The target is the addiction module toxin RelE from Bacteroidota.

Target sequence: MKYTIKPLSQFMKAAKRLKKRYASFVEDYERLLDSLEANPALGTSLGNNMRKIRMGVVSKGKGKRGGLRVVTYTIIVAIEETHIYLVYIYDKSDQNNVTEAELKEILKRNNLL

Starting nanobody, numbered sequentially along the chain: EVQLLESGGGEVQPGGSLRLSCAASGFTFSDYTMSWYRQAPGKQREWVSTITTSGRTYYAESVKGRFTISRDNAKNTLYLQMSSLRAEDTAVYYCAKRERILNGFSIEIKVYWGQGTLVTVKP

In silico complex, binder last:
Amino acid sequence: MKYTIKPLSQFMKAAKRLKKRYASFVEDYERLLDSLEANPALGTSLGNNMRKIRMGVVSKGKGKRGGLRVVTYTIIVAIEETHIYLVYIYDKSDQNNVTEAELKEILKRNNLL
Amino acid sequence: EVQLLESGGGEVQPGGSLRLSCAASGFTFSDYTMSWYRQAPGKQREWVSTITTSGRTYYAESVKGRFTISRDNAKNTLYLQMSSLRAEDTAVYYCAKRERILNGFSIEIKVYWGQGTLVTVKP
């Protein structure tokens, strides 16, 4: 069995901005990757093979409530091969949620729909 | 060369307990995240639990509070302590070694499987 975790272009763009904002971002991202590798069903289902994951940010202060959100998209590409795409990341301070239409647009731009 | 040998399966009454073991060889056990999966008849293989190299543990919602994963790096052995067993826990349980490989911008995770050990919870 093989899992591939691949960040999409819109995710990378947003992550670059968040890295500038939060000194701990790289370490927090590494912890997210470790958690996702440990539990590929991490987060809350949004339907359409998408999930939303809370990501704590150490440099945002203790009590990490209202941290970052990461949206994933999971597809089975072969009998023993699954891809997990990192679709989008956002700060709860900047926006409360992300719409299904916005997420589908990102997937279309990356030829996944 | 990678070998994973599960043991400890068997028949048990509802509410009972079992301890599964997985003897690992052919790799440096302490360097790898280890997991348990299970497959019930007619169903897809599903993730049960994971323990990282630092000892952090994760559980599927269906087993949280009832199952405990642990590892003994000195003995190259992975464990799953199962309690409060139910009929829906009947499955073949697989030990799994998880290997992270960087491939450009992608992270590839290869999984090596044992042969499995059968757990049957009688009605």
């Amino acid at each position: 069995m093989k899992y591939t975790i691949k960040p999409l272009s819109q995710f990378m763009k947003a992550a670059k901005r968040l890295k500038k904002r939060y000194a701990s971002f790289v370490e927090d991202y590494e912890r997210l990757l470790d958690s996702l590798e440990a539990n590929p069903a991490l987060g809350t289902s949004l339907g359409n093979n998408m999930r939303k994951i809370r990501m704590g940010v150490v440099s945002k202060g203790k009590g990490k409530r209202g941290g970052l959100r990461v949206v994933t998209y999971t597809i089975i590409v072969a009998i023993e091969e699954t891809h997990i795409y990192l679709v989008y990341i956002y700060d709860k301070s900047d926006q409360n949620n992300v719409t299904e239409a916005e997420l589908k647009e990102i997937l279309k731009r990356n030829n996944l729909l | 060369e990678v070998q994973l040998l599960e043991s400890g399966g068997g028949e048990v009454q509802p509410g009972g307990s079992l301890r599964l073991s997985c003897a690992a060889s052919g790799f440096t056990f302490s360097d790898y995240t280890m997991s348990w999966y299970r497959q019930a008849p007619g169903k897809q293989r599903e993730w049960v639990s994971t323990i990282t190299t630092s000892g952090r543990t994760y559980y599927a919602e269906s087993v949280k509070g009832r199952f405990t994963i642990s590892r003994d790096n000195a003995k190259n052995t992975l464990y799953l302590q199962m309690s409060s067993l139910r009929a829906e826990d009947t499955a073949v349980y697989y030990c799994a070694k998880r290997e992270r490989i960087l491939n450009g911008f992608s992270i590839e995770i290869k999984v090596y499987w044992g042969q499995g050990t059968l757990v049957t919870v009688k009605p």

All structures here are computer models of the two proteins together, and all binding outcomes are predictions drawn from them, not measurements.

What does F105T do in the nanobody's CDR3 loop?

Binder F105 only grazes target I5 and P7. Predicted affinity increases with the substitution, and this candidate becomes the running best. T105 touches the same residues just as lightly, so the aromatic ring seems dispensable. Elsewhere, binder R98 gains a hydrogen bond to target Y3, and binder R56 settles against target R31 despite their like charges. These mixed changes do not clearly explain the gain.

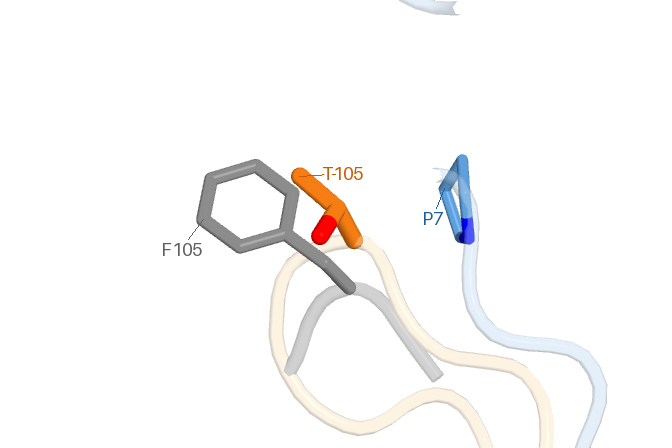
F105T near target P7, with the old side chain in gray, the new one in orange and the target in blue. Each close-up shows one of several predicted models, with close polar atoms joined by dashes; only those that persist from model to model count as bonds in the text.

How does E108H, further along CDR3, fare?

Binder E108 lies against target K2 and forms a salt bridge with it. Histidine is expected to reduce affinity, so the running best stands. The modelled complex is too uncertain to show new contacts. A mostly neutral ring may give up the attraction to lysine without offering a good fit in return.

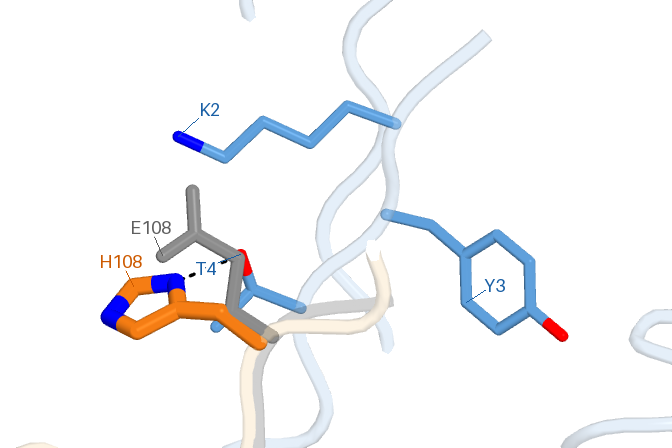
E108H with target K2, Y3 and T4.

What about E108T at the same position?

This candidate also replaces the glutamate paired with target K2. Predicted affinity increases, and the substitution is kept. T108 still rests against K2 and trades the salt bridge for a hydrogen bond to target T4. Binder T105 now packs against target P7, while binder Y58 loses contact with target S35. Threonine favors extended backbones and may suit a position alongside a target strand.

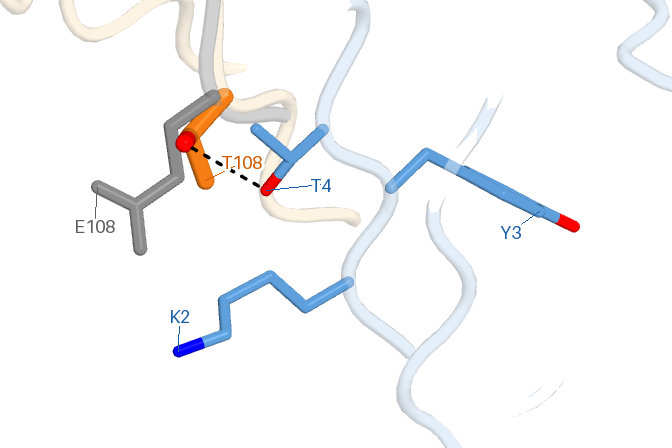
E108T with target K2, Y3 and T4.

Does I109L, a swap between isomers, make a difference?

In CDR3, I109 forms a backbone hydrogen bond with target Y3 and packs against Y3 and E37. Leucine is expected to reduce affinity and is not kept. It retains those contacts and adds target I5, while binder Y58 regains target S35 and binder K110 loses target K2. The contacts offer no clear explanation, though isoleucine's branching next to the backbone may support strand pairing better.

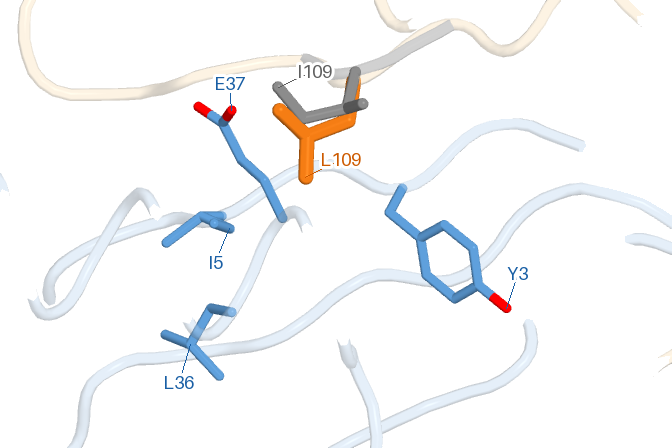
I109L among target Y3, I5, L36 and E37.

What happens with R98L+I107V, both in CDR3?

Binder R98 donates a hydrogen bond to the backbone of target E37, and I107 pairs with the backbone of target I5 while touching L33. Predicted affinity increases greatly, and both substitutions enter the running best. L98 now packs against E37, V107 keeps the backbone pairing without the L33 contact, and binder K110 comes away from target K2. Leucine may be easier to bury than a charged arginine, and valine suits a strand, but neither substitution can be credited alone.

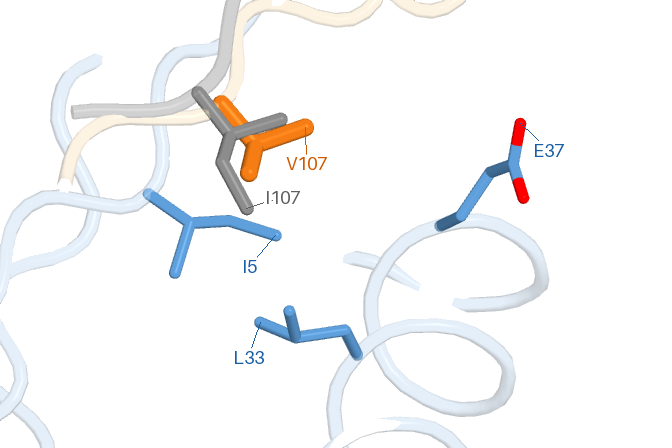
I107V with target I5, L33 and E37.

Where does Y58H+R100Y lead?

Y58 in CDR2 lies against target S35 and A38, and R100 in CDR3 forms salt bridges with target E30, D34 and E37. The pair is expected to reduce affinity sharply and is dropped. No reliable arrangement of the complex emerges. Losing a positive charge opposite the acidic face of a target helix is a plausible cause, although the smaller ring at 58 may contribute.

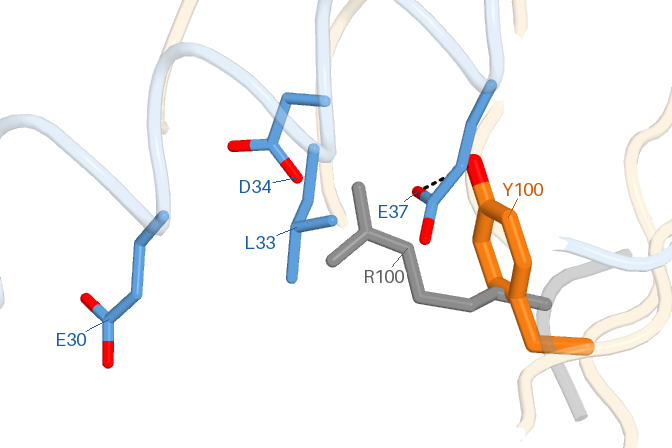
R100Y with target E30, L33, D34 and E37.

What does Y58A do on its own?

This candidate removes the binder ring that covers target S35 and A38. Predicted affinity decreases greatly, so tyrosine stays. A58 makes no lasting contact with the target, and binder L98 also loses its packing against target E37. A methyl group is probably too short to replace the broad surface that tyrosine lays on the helix.

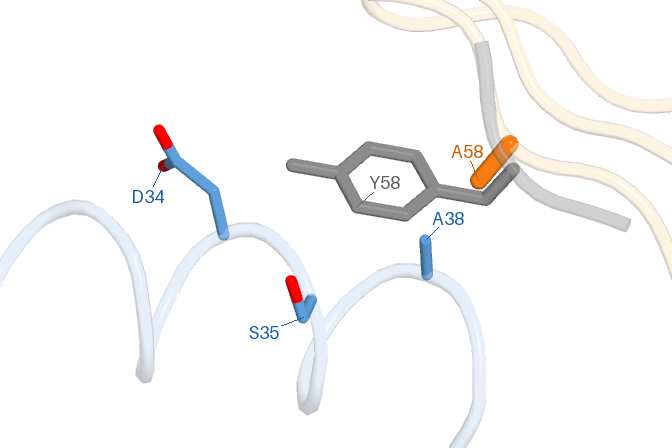
Y58A with target D34, S35 and A38.

And R100E on its own?

Binder R100 is the positive partner of target E30, D34 and E37. Reversing its charge is expected to reduce affinity by a wide margin, and the running best is unchanged. The model cannot place this candidate with confidence, but glutamate would probably be repelled by the acidic patch. A need for positive charge here would also fit the candidate containing R100Y.

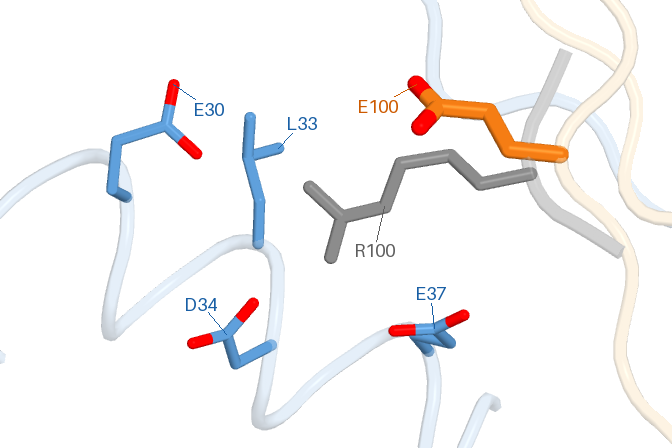
R100E, laid onto the earlier design's pose, with target E30, L33, D34 and E37.

How does S106I affect the interface?

S106 in CDR3 only brushes target T4, I5, K6 and P7. With isoleucine, predicted affinity increases, and the substitution is carried forward. I106 packs against K6, although binder T108 loses some packing against T4. Lysine has a long hydrocarbon stem beneath its charge, which likely gives the larger, nonpolar side chain a surface to rest on.

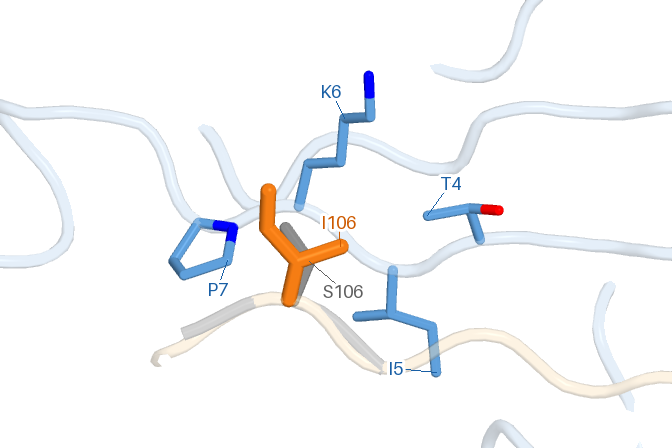
S106I with target T4, I5, K6 and P7.

What comes of T52N+L102T?

Neither T52 in CDR2 nor L102 in CDR3 touches the target consistently. Together the substitutions are expected to enhance affinity, and both join the running best. The new residues make no lasting target contact either, so contacts do not explain the result. An effect on loop shape or exposed surface is possible, and the share of each substitution is unknown.

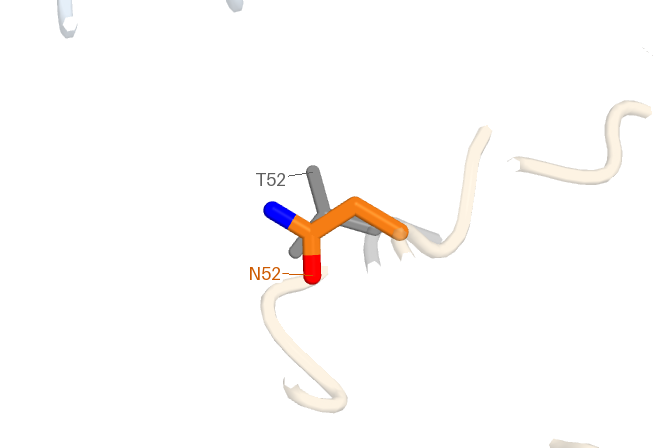
T52N, with no target residue close enough to be drawn.

How does Y58P+I106T compare with the running best?

Binder Y58 now lies against target D34 and A38, and I106 against target K6. Predicted affinity decreases, and neither substitution is kept. P58 scarcely reaches A38, T106 still contacts K6, and binder R56 gains a salt bridge to D34. Loss of the tyrosine's packing would agree with Y58A, but the smaller, more polar residue at 106 may also cost something.

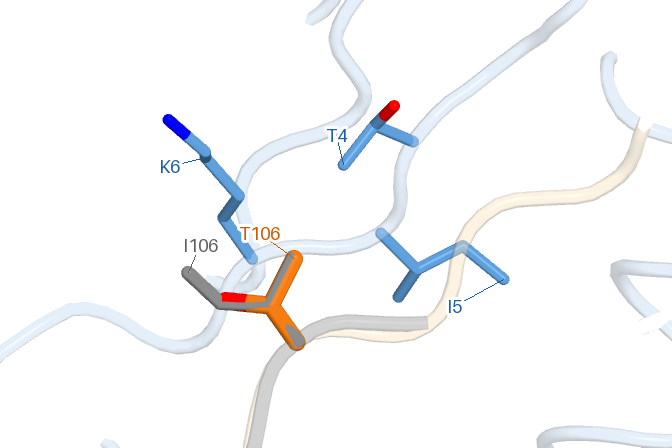
I106T with target T4, I5 and K6.

What is the effect of V107S+V111W?

Both CDR3 valines pair with the target's backbone, V107 at I5 and V111 at M1, and V111 also packs against target M1 and Y3. This candidate is expected to reduce affinity greatly and is set aside. The backbone bonds survive, and W111 even adds target P40 to its contacts, so lost contacts are not the explanation. Serine may hold the strand less firmly, or tryptophan may be too bulky, but the pair cannot separate these possibilities.

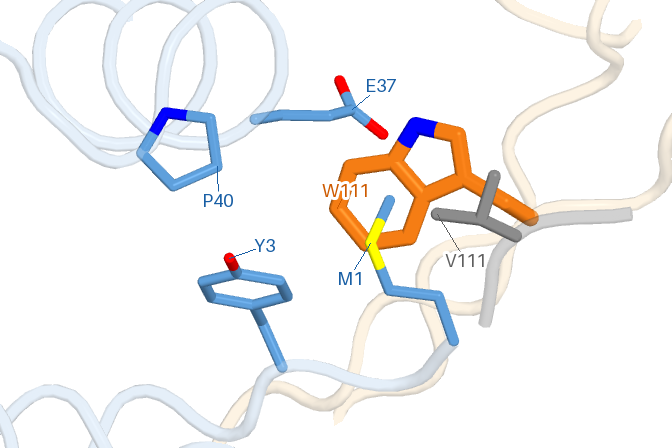
V111W with target M1, Y3, E37 and P40.

What follows from Y58R+T108N?

Binder Y58 packs against target D34 and A38, while T108 touches target K2 and hydrogen-bonds to T4. Predicted affinity decreases steeply, leaving the running best in place. R58 instead lies against target S35 and hydrogen-bonds to it and to the backbone of target R31. N108 keeps the T4 bond but loses K2, and target E37 gains packing from binder R100 while losing it from binder T33. The new polar bonds apparently fail to repay the lost packing, though either substitution could be responsible.

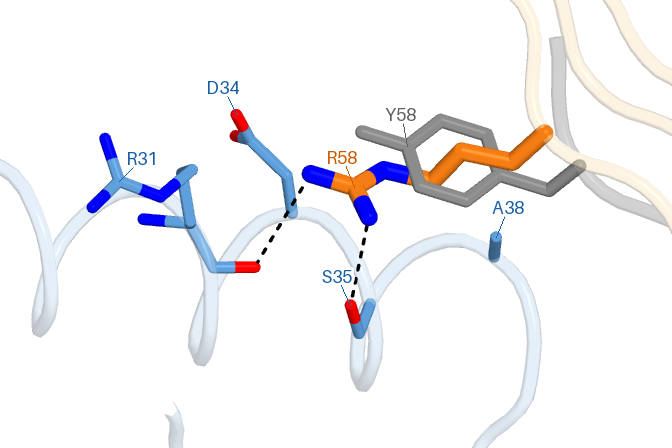
Y58R with target R31, D34, S35 and A38.

Does shortening a side chain with L98V matter?

L98 in CDR3 rests against target E37. Valine is expected to reduce affinity, so leucine remains. V98 still touches E37, and binder R100 gains contact with target L33, which leaves no obvious cause among the contacts. Leucine's longer reach may simply fill the space better.

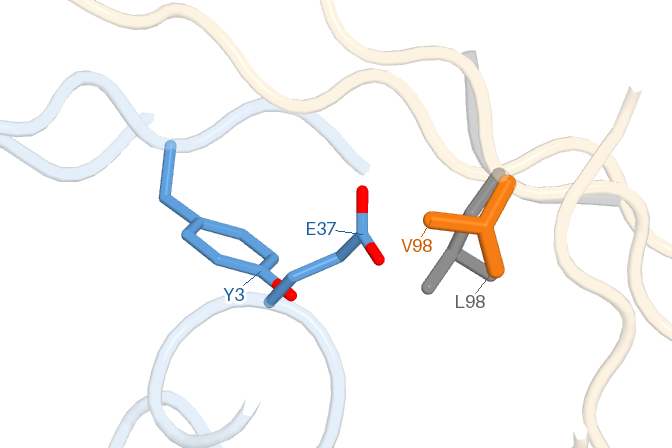
L98V with target Y3 and E37.

What if T108E restores the starting residue?

Binder T108 contacts target K2 and forms a hydrogen bond with T4. Predicted affinity is about the same, and threonine is retained. E108 recovers the salt bridge to K2 and gives up the T4 bond. In this background the two interactions seem interchangeable, which suggests that threonine's earlier advantage depends on the surrounding sequence.

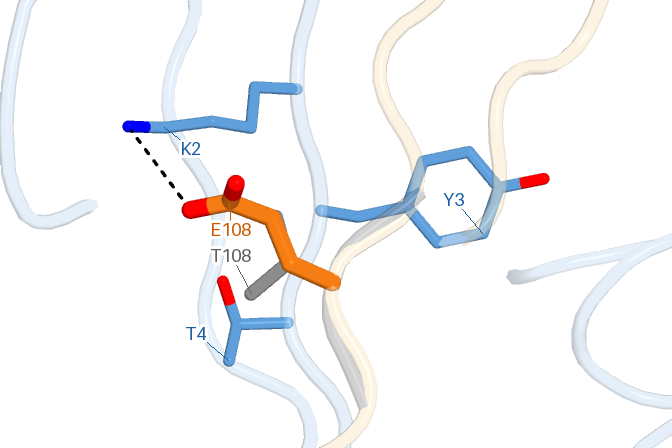
T108E with target K2, Y3 and T4.

How does T33S in CDR1 turn out?

Binder T33 packs against target E37. Serine is expected to leave affinity essentially unchanged and is not adopted. S33 forms a hydrogen bond to E37 in place of the packing, so the polar contact may roughly offset the missing methyl group.

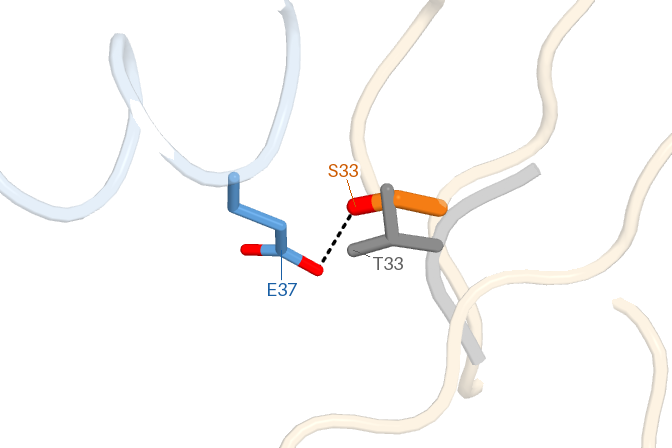
T33S beside target E37.

What does K110Y change?

K110 in CDR3 makes only glancing contact with target M1 and K2. Predicted affinity holds about level, and the running best keeps its lysine. Y110 does pack against K2, but the added contact may be too exposed to contribute much.

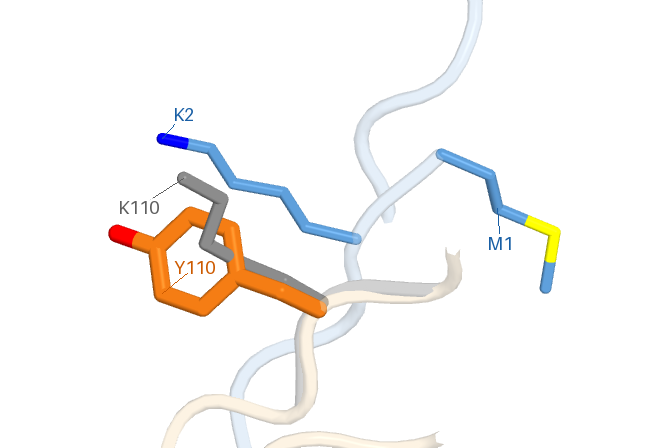
K110Y with target M1 and K2.

How do the substitutions in T105E+T108S work together?

Binder T105 now packs against target P7 and M12, while T108 touches target K2 and hydrogen-bonds to T4. Little change in affinity is expected, and both threonines stay. E105 keeps the P7 and M12 contacts, and S108 keeps the hydrogen bond while shifting its packing from K2 to T4. Both positions seem to accept these polar alternatives, although opposing effects could be cancelling.

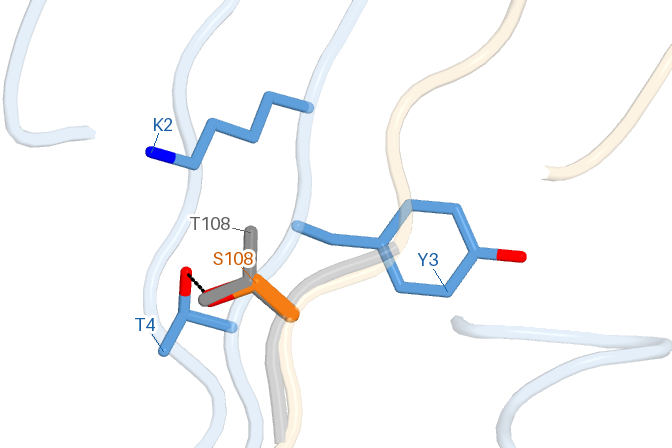
T108S with target K2, Y3 and T4.

What happens when T108W puts a large ring here?

The binder's threonine again starts out against target K2, with a hydrogen bond to T4. Predicted affinity decreases, and the substitution is dropped. W108 packs against both residues but loses the hydrogen bond, while binder R100 gains packing against target E37. Taken with E108H, this suggests that a ring serves less well here than a side chain that makes a polar bond to K2 or T4.

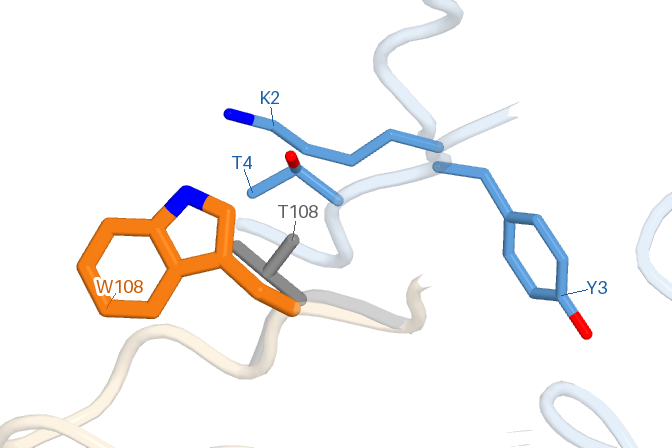
T108W with target K2, Y3 and T4.

Which design comes out best overall?

It carries T52N+R98L+L102T+F105T+S106I+I107V+E108T. Its predicted affinity is far higher than that of the starting nanobody, and its interface is modelled with confidence.

Final sequence: EVQLLESGGGEVQPGGSLRLSCAASGFTFSDYTMSWYRQAPGKQREWVSTINTSGRTYYAESVKGRFTISRDNAKNTLYLQMSSLRAEDTAVYYCAKLERITNGTIVTIKVYWGQGTLVTVKP

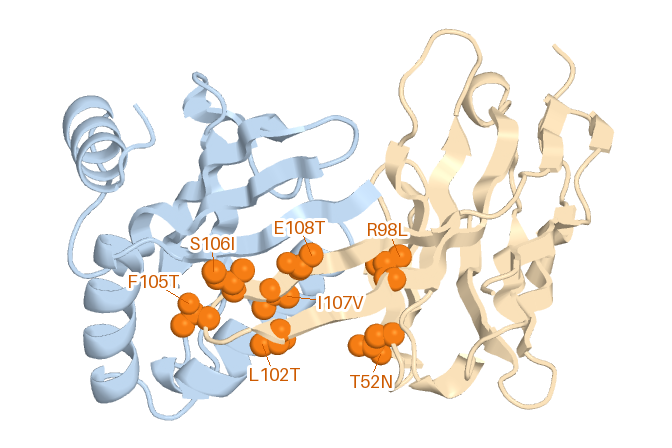
The whole final complex, with the target in pale blue, the binder in pale orange and the side chains that differ from the start as orange spheres.

What does this target want from a binder?

The predictions favor a CDR3 that runs alongside the target's first strand, with binder V107, I109 and V111 pairing with the backbone of target I5, Y3 and M1. Compact, nonpolar side chains that branch near the backbone appear to suit these positions. Beside them, the models favor a nonpolar residue such as isoleucine at 106 against target K6, and threonine or glutamate at 108 for a polar bond to target T4 or K2. Binder W113 adds packing against target M1.

On the target's helix, the predictions favor a positive binder R100 facing E30, D34 and E37, the broad ring of binder Y58 over D34 and A38, and leucine over valine at binder position 98, against E37. Binder W47 and T50 also contact target A38, though no candidate tests them. Binder positions 33 and 110 tolerate the alternatives tried, and position 105 does better with threonine than with phenylalanine.

The predictions argue most clearly against a negative charge at binder position 100 and against stripping the ring from 58, and also against histidine or tryptophan at 108, leucine at 109 and the combination V107S+V111W. Extra contacts alone do not reliably raise predicted affinity, and the favored side chains seem to be those whose shape and charge match the strand or helix they face.